# Fitting a nanobody to the basic helices of ribosomal protein bS20

A surface rich in lysine and arginine is awkward to bind. Its long, flexible side chains are comfortable in water, and a binder has to repay the cost of burying them while still reaching the nonpolar residues between them. This was the problem posed by a largely helical site on small ribosomal subunit protein bS20, from Bacteria candidate phyla.

Target: MPIKDAGKKDVRQNERRQVRNLRKKRELHDLIQDFDNAIKDEKFAEAEQMLPTIQKKLDKASNSFLKRGRAQRKVSRLNKRLNTAKASA

Starting nanobody: QVQLVESGGGLVQAGGSLRLSCAASGSYFSEYDAGWYRQAPGKQRELVAAIDDQGKINYADSVKGRFTLSRDNAKNTVYLQMNSLKPEDTAVYYCNVDDFIDYWGQGTQVTVSS

Predicted starting complex, target first:
């Protein structure tokens, strides 16, 4: 979801929360990228080992800046990416 | 990492049409939020149209009925069909894709002359 939400502000506390959330978003993004790269390199065991960590972080994000439904869909989609890639290998 | 390539901007007479395209690199494009923002000189960047990971599309009120957003997952491309263009639509249009990190295109200029 784009963060250009001009209408919702608590000015300075929002800025600090936004910085913390951005760090968490970058962390999730990088982990998912590592997961996708492992799949691309056909390192399926490595990719599978990453899923519990990614799921834990997505669950935590759903208590903060991410809607639970979107977090759950992301977990389901990551599992599907791995299973589809293993079947095609 | 997602790379975005925008095209389709240009100069057009009022009442005319343009179609913007944004091609995204990578896989799983349909799972991202994607859309278009625009920024006119001296103004803040504003949402024009976006599609979420469930396919729900939202439009800015100023473009409803004139602009149509669509996504072609086979081509990893999102399109903005802009009809009945007005001088007020003049802006740099930016493609945005959101996969926790916002990816932005370089921008394409749309100029609507009267």
């Amino acid at each position: 979801m784009p963060i250009k939400d001009a209408g919702k502000k608590d000015v300075r506390q929002n800025e600090r929360r936004q910085v913390r959330n951005l760090r968490k978003k970058r962390e999730l993004h990088d982990l998912i990228q590592d997961f996708d790269n492992a799949i691309k390199d056909e390192k399926f065991a490595e990719a599978e080992q990453m899923l519990p960590t990614i799921q834990k972080k997505l669950d935590k994000a759903s208590n903060s800046f991410l809607k639970r439904g979107r977090a759950q869909r992301k977990v389901s989609r990551l599992n599907k990416r791995l299973n589809t890639a293993k079947a095609s290998a | 990492q997602v790379q975005l390539v925008e095209s389709g901007g240009g100069l057009v007479q009022a009442g005319g049409s343009l179609r913007l395209s944004c091609a995204a690199s990578g896989s799983y494009f349909s799972e991202y939020d994607a859309g278009w923002y625009r920024q006119a000189p001296g103004k803040q960047r504003e949402l024009v149209a976006a599609i979420d990971d469930q396919g729900k599309i939202n439009y800015a009120d100023s473009v409803k009925g004139r602009f149509t957003l669509s996504r072609d997952n086979a081509k990893n491309t999102v399109y903005l069909q802009m009809n009945s263009l007005k001088p007020e639509d003049t802006a740099v249009y930016y493609c945005n894709v959101d996969d926790f990190i916002d990816y932005w295109g370089q921008g394409t200029q749309v100029t609507v002359s009267s």

Numbering is sequential along each chain, with no antibody scheme applied. All structures and binding effects came from evaluating modelled interfaces, and none was measured. Each variant was built on, and compared with, the best design so far, called the incumbent.

## CDR1 and CDR2 along the arginines

Y28S, in CDR1, was predicted to bind far more weakly than the starting design. The binder's Tyr28 had packed against target Arg81, whereas serine only grazed it. An aromatic ring offers arginine a broad surface to lie on, which serine was presumably too small to supply.

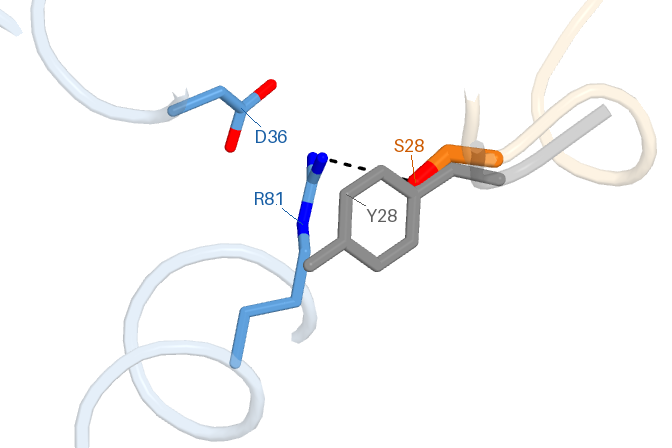
Y28S near target Asp36 and Arg81, with the old side chain gray, the new one orange and target residues blue. In every panel, a dashed line is a polar contact in that particular model; the discussion ignores those that don't recur across predictions.

D53P in CDR2, with I101V in CDR3, was predicted to be severely damaging. The binder's Asp53 had formed salt bridges with target Arg73 and Arg77, plus a backbone hydrogen bond to Arg77, while its Ile101 lay against target Arg26 and His29. The variant could not be docked reliably. Losing the carboxylate was a plausible cause, though the substitutions were not separated.

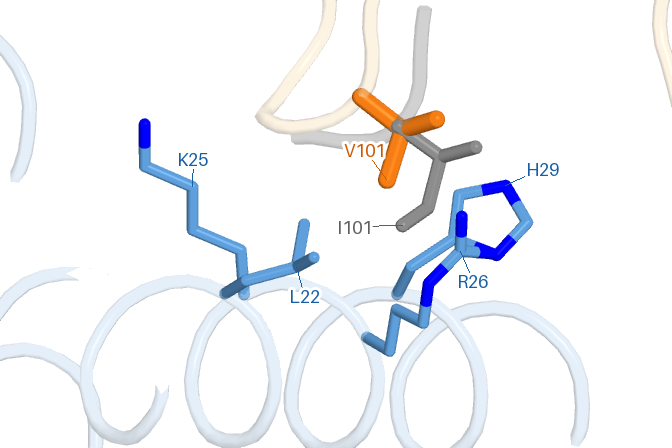
I101V with target Leu22, Lys25, Arg26 and His29.

Y28I was predicted to bind much more weakly. Isoleucine still packed on target Arg81, so the contacts alone did not explain the loss. A branched aliphatic group may be a poor replacement for a flat ring against guanidinium.

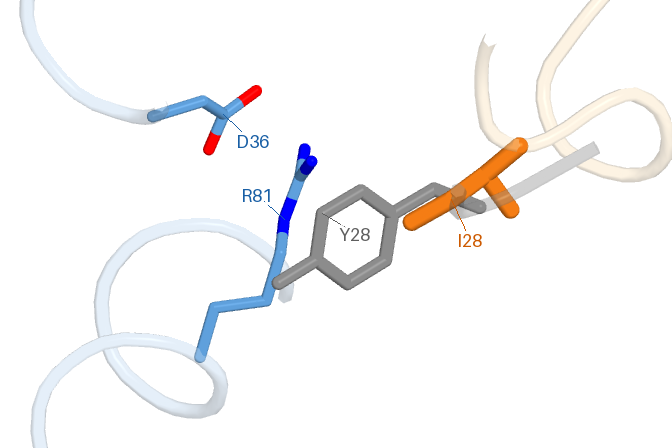
Y28I beside target Asp36 and Arg81.

## CDR3 and the nonpolar patch

The CDR3 substitutions N96K, F100A and D102N were together predicted to weaken binding. The binder's Phe100 had nestled among target Leu28, Ile32, Leu58, Leu66 and Lys25, but alanine only brushed Lys25 and Leu28. Binder positions 96 and 102 had little or no target contact before or after, making the vacated patch the likeliest explanation.

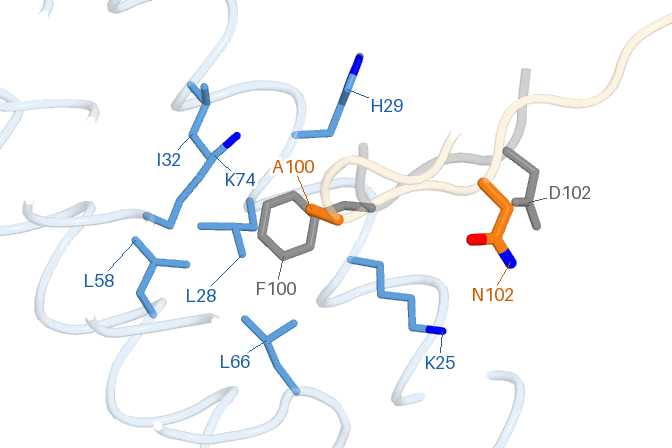
F100A and D102N, with target residues including Leu28, Ile32, Leu58 and Leu66.

Weaker binding was also predicted for D99G, F100L and Y103T. Glycine gave up the salt bridge from binder Asp99 to target Lys74, and threonine lost Tyr103's hydrogen bond and packing with target His29. In a shifted pose, Leu100 reached target Leu28 and Lys74 but missed the rest of the patch. Any of these losses could have contributed.

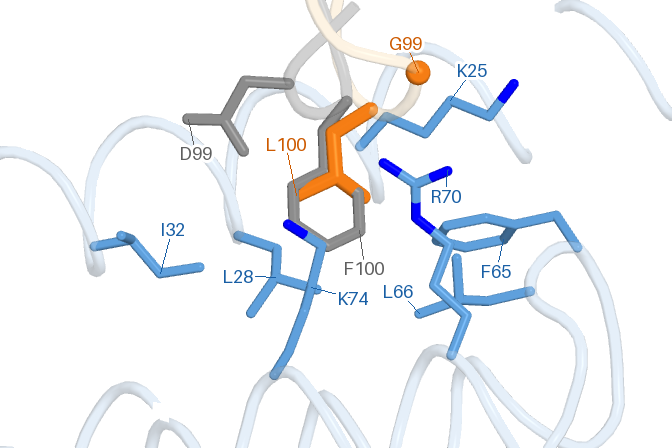
F100L and D99G near target Leu28, Ile32, Arg70 and Lys74.

N96H, I101L and Y103F were predicted to be tolerated, with no clear gain, so the incumbent stayed. The binder's His96 made no lasting contact, Leu101 kept target Arg26 and His29 while adding Lys25, and Phe103 packed on His29 without a hydrogen bond. That bond seemed dispensable here, although a new salt bridge from binder Asp98 to target Arg70 may have compensated.

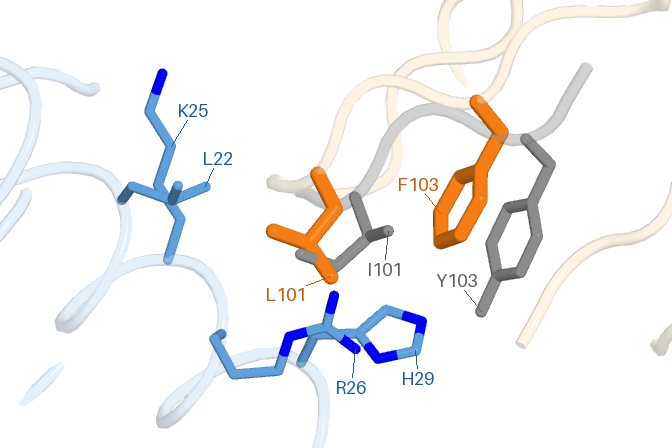
I101L and Y103F with target Lys25, Arg26 and His29.

## The aromatic contacts of CDR1 and CDR3

For Y28G with Y103S, the prediction was much weaker binding. The binder's Gly28 scarcely reached target Arg81, and Ser103 lost hold of target His29. New contacts, including a hydrogen bond from binder Ser27 to target Asp36, apparently could not make up for the missing rings.

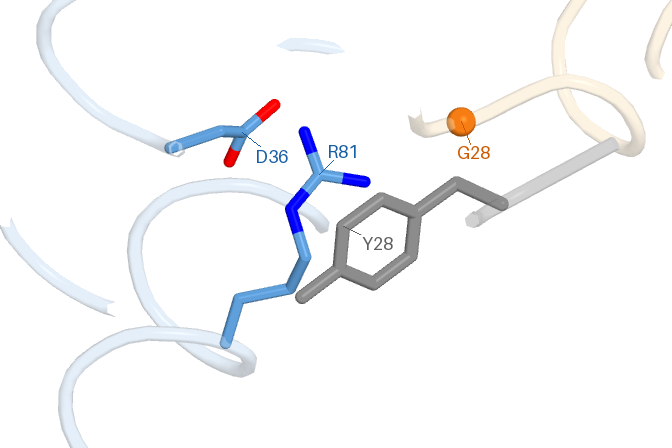
Y28G near target Asp36 and Arg81.

D99T with F100Y was predicted to leave binding about unchanged, and was not kept. The binder's Thr99 traded the salt bridge to target Lys74 for a hydrogen bond to His29. Tyr100 retained most of the nonpolar patch, losing target Leu58 but reaching Arg70 and Lys74. Elsewhere, binder Tyr32 hydrogen-bonded to Lys74 and Asp98 paired with Arg70, so gains may have balanced losses.

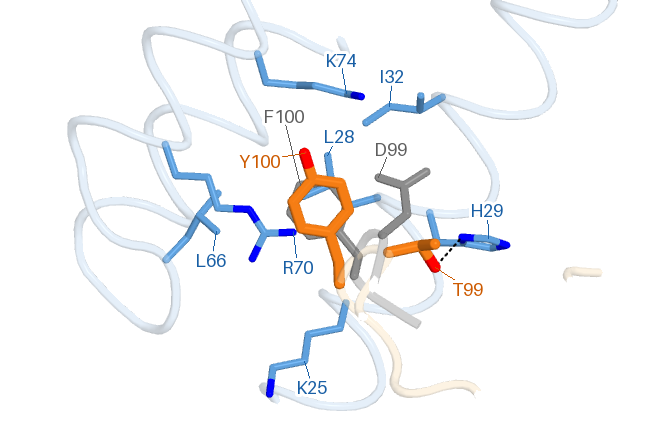
F100Y and D99T among target Leu28, His29, Ile32, Arg70 and Lys74.

## Charges in and around the interface

Q54R in CDR2, with D98E in CDR3, was predicted to bind more tightly and became the incumbent. The binder's Asp98 had only skimmed target Arg70; the longer glutamate formed a salt bridge with it, while binder Asp33 lost its own. Arg54 packed on target Arg73 as glutamine had, despite bringing like charges together. Glutamate's reach may have helped, but neither substitution was tested alone.

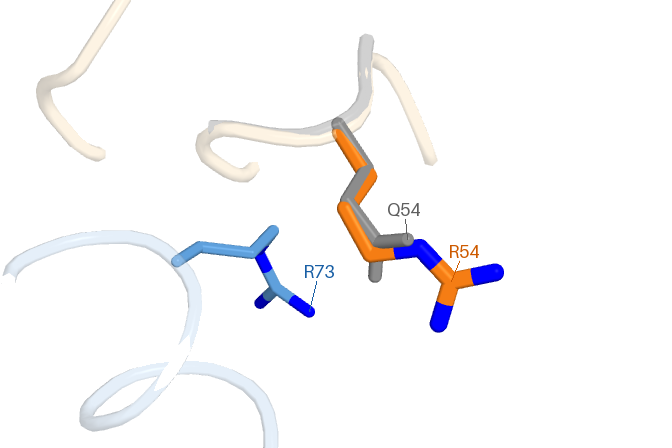
Q54R next to target Arg73.

Y32K, in CDR1, was predicted to be advantageous and was carried forward. Neither tyrosine nor lysine at this binder position held a persistent target contact, so the contacts offered no explanation. An indirect effect on the loop was possible.

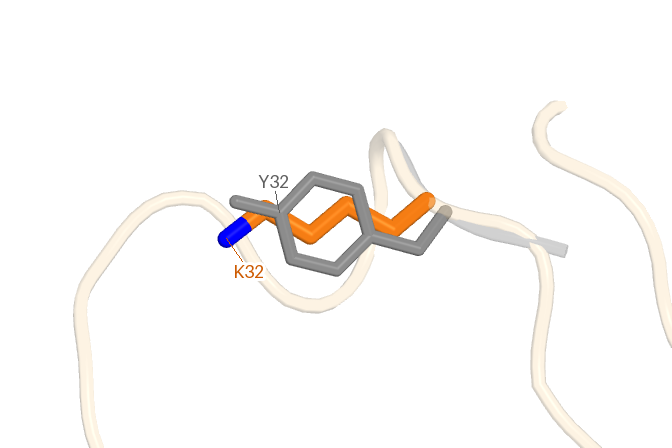
Y32K, with no target residue near enough to be drawn.

The combination of D53Y, F100Q and Y103Q was predicted to bind far more weakly than this new incumbent. No dependable pose emerged. The binder had surrendered the carboxylate facing target Arg73 and Arg77, the ring on the nonpolar patch and the hydroxyl bonded to target His29, so blame could not be apportioned.

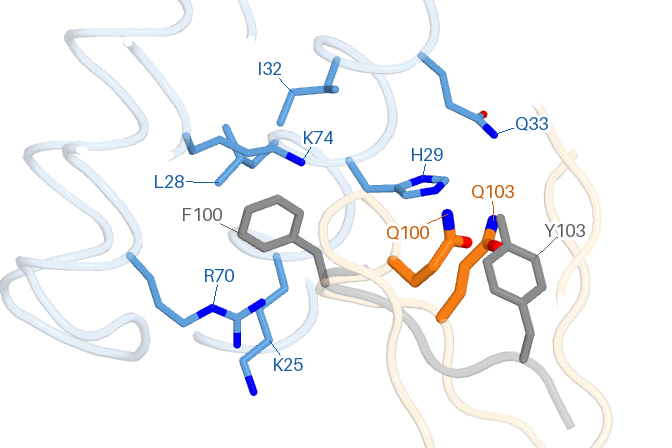
F100Q and Y103Q near target Leu28, His29, Ile32 and Lys74.

E31F in CDR1, with I101L, was predicted to be very damaging. The binder's Glu31 had packed on target Arg77 and formed a salt bridge with Arg81, and the variant's placement was too uncertain to assign new contacts. Since Leu101 had appeared in a tolerated variant, suspicion fell mainly on replacing the acid with a bulky neutral ring.

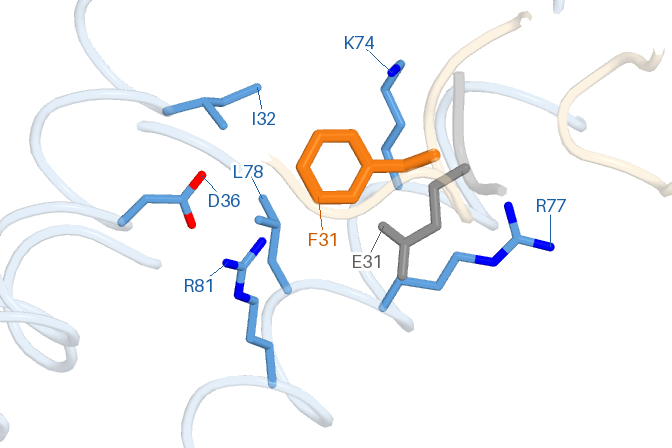
E31F with target residues including Lys74, Arg77 and Arg81.

## Across the CDR loops

Y28T, F100Y and I101L together were predicted to bind much more weakly. The binder's Thr28 lost target Arg81, and the pose moved. Tyr100 lay on target Lys25, Phe65 and Leu66, away from Leu28 and Ile32, while Leu101 gained a backbone hydrogen bond to Arg26. The binder's Asp99 and Tyr103 lost their bonds to target Lys74 and His29. Tyr100 and Leu101 had each featured in tolerated variants, which pointed toward Thr28 without isolating it.

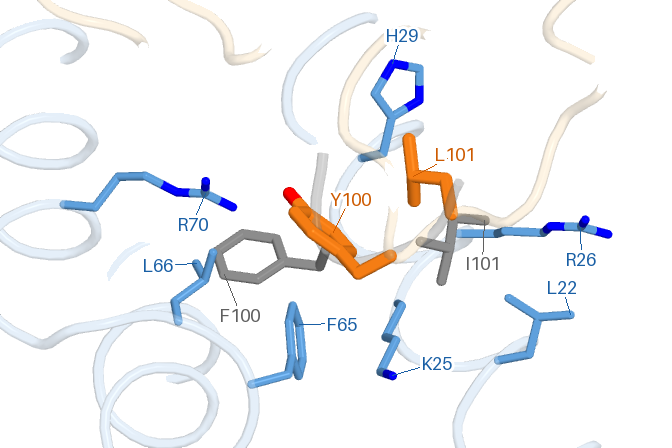
F100Y and I101L near target Lys25, Arg26, Phe65 and Leu66, with the old binder laid onto the new pose.

A large loss of binding was predicted for E31Q, F100G and Y103F. The binder's Gln31 kept a hydrogen bond to target Arg81 but could not pair charges, and Phe103 packed on target His29 in place of hydrogen bonding. Gly100 left the nonpolar patch uncovered, and the pose shifted. The missing ring and charge probably outweighed the contacts gained elsewhere.

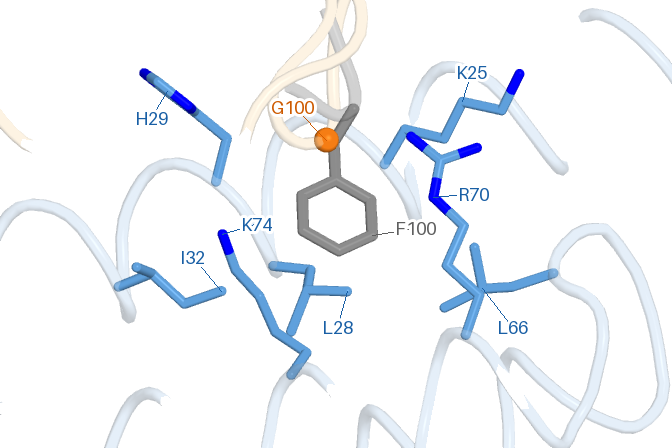
F100G with target Lys25, Leu28, His29, Ile32 and Leu66.

Y28F, D53Y and F100V were predicted to be strongly damaging. The complex had no trustworthy arrangement, as with the earlier replacements of binder Asp53. Valine also offered the target's nonpolar patch less surface than phenylalanine had. Whether Phe28 alone could serve against target Arg81 remained open.

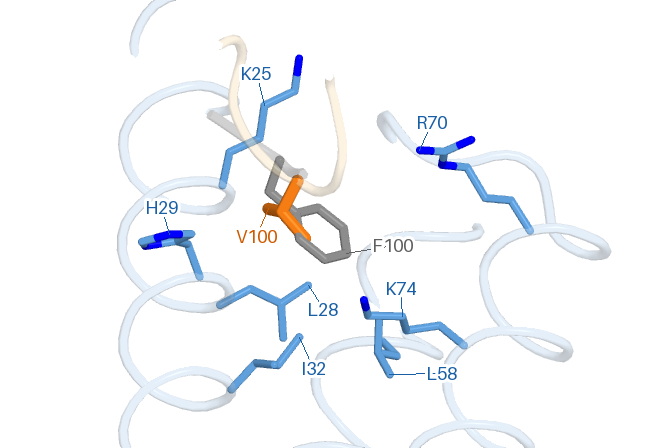
F100V near target Leu28, Ile32 and Leu58.

With D99P, F100Y and Y103F, predicted binding was far weaker. The binder's Pro99 lost the salt bridge to target Lys74, Tyr100 packed only on target Phe65, and Phe103 left His29. Both aromatic substitutions had appeared in tolerated variants, so proline's backbone constraint may have misdirected CDR3.

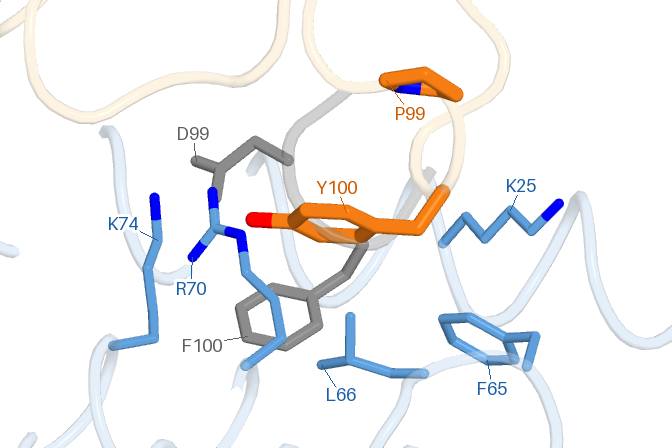
F100Y and D99P near target Phe65, Leu66 and Lys74, with the old binder laid onto the new pose.

R54Q, E98G and D99E were predicted to bind more tightly, and all were kept. The binder's restored Gln54 hydrogen-bonded to target Arg73, removing the clash of like charges. Gly98 gave up target Arg70, but binder Asp33 regained its salt bridge there. Glu99 kept the bridge to target Lys74 and added packing, as Phe100 lost contact with that lysine. Binder Glu31 also paired with Lys74 and made a backbone hydrogen bond to Arg70. The gain may have reflected this reorganized network, with no substitution individually credited.

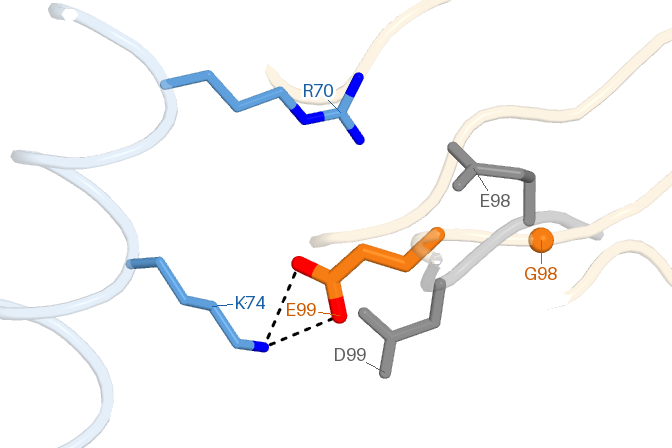
D99E and E98G with target Arg70 and Lys74.

## The complex as a whole

That variant was the best overall. It differed from the start by Y32K, D98G and D99E, had a confidently modelled interface, and was predicted to bind far more tightly than the starting design.

Final nanobody: QVQLVESGGGLVQAGGSLRLSCAASGSYFSEKDAGWYRQAPGKQRELVAAIDDQGKINYADSVKGRFTLSRDNAKNTVYLQMNSLKPEDTAVYYCNVGEFIDYWGQGTQVTVSS

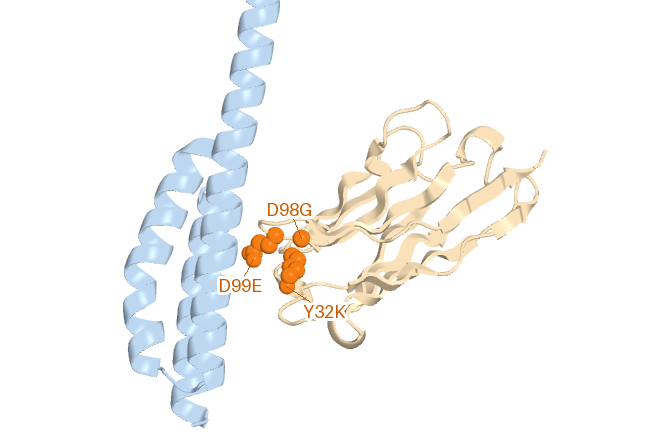
The final complex, with the target pale blue, the binder pale orange and side chains that differ from the start as orange spheres.

## What this target wants from a binder

The predictions favored aromatic packing supported by well-placed acids. Binder position 28 preferred tyrosine against target Arg81, where serine and isoleucine were each predicted to be very costly. Position 100 favored phenylalanine on target Leu28, Ile32, Leu58 and Leu66, with tyrosine tolerated in only one combination. Beside it, isoleucine or leucine at 101 and an aromatic ring at 103 suited target Arg26 and His29.

The target's basic stretch of Arg70, Arg73, Lys74, Arg77 and Arg81 was best met by binder Glu31, Asp33, Asp53 and Glu99, with neutral Gln54 against Arg73. Much of this evidence came from combined substitutions, and Asp33 was never varied. Net charge was not a sufficient guide, since the best design had no acid at 98 and carried an unexplained but favorable lysine at 32.

The changes to avoid, on these predictions, were nonaromatic residues at binder positions 28 and 100, loss of the carboxylates at 31 and 53, small polar residues at 103, and probably proline at 99.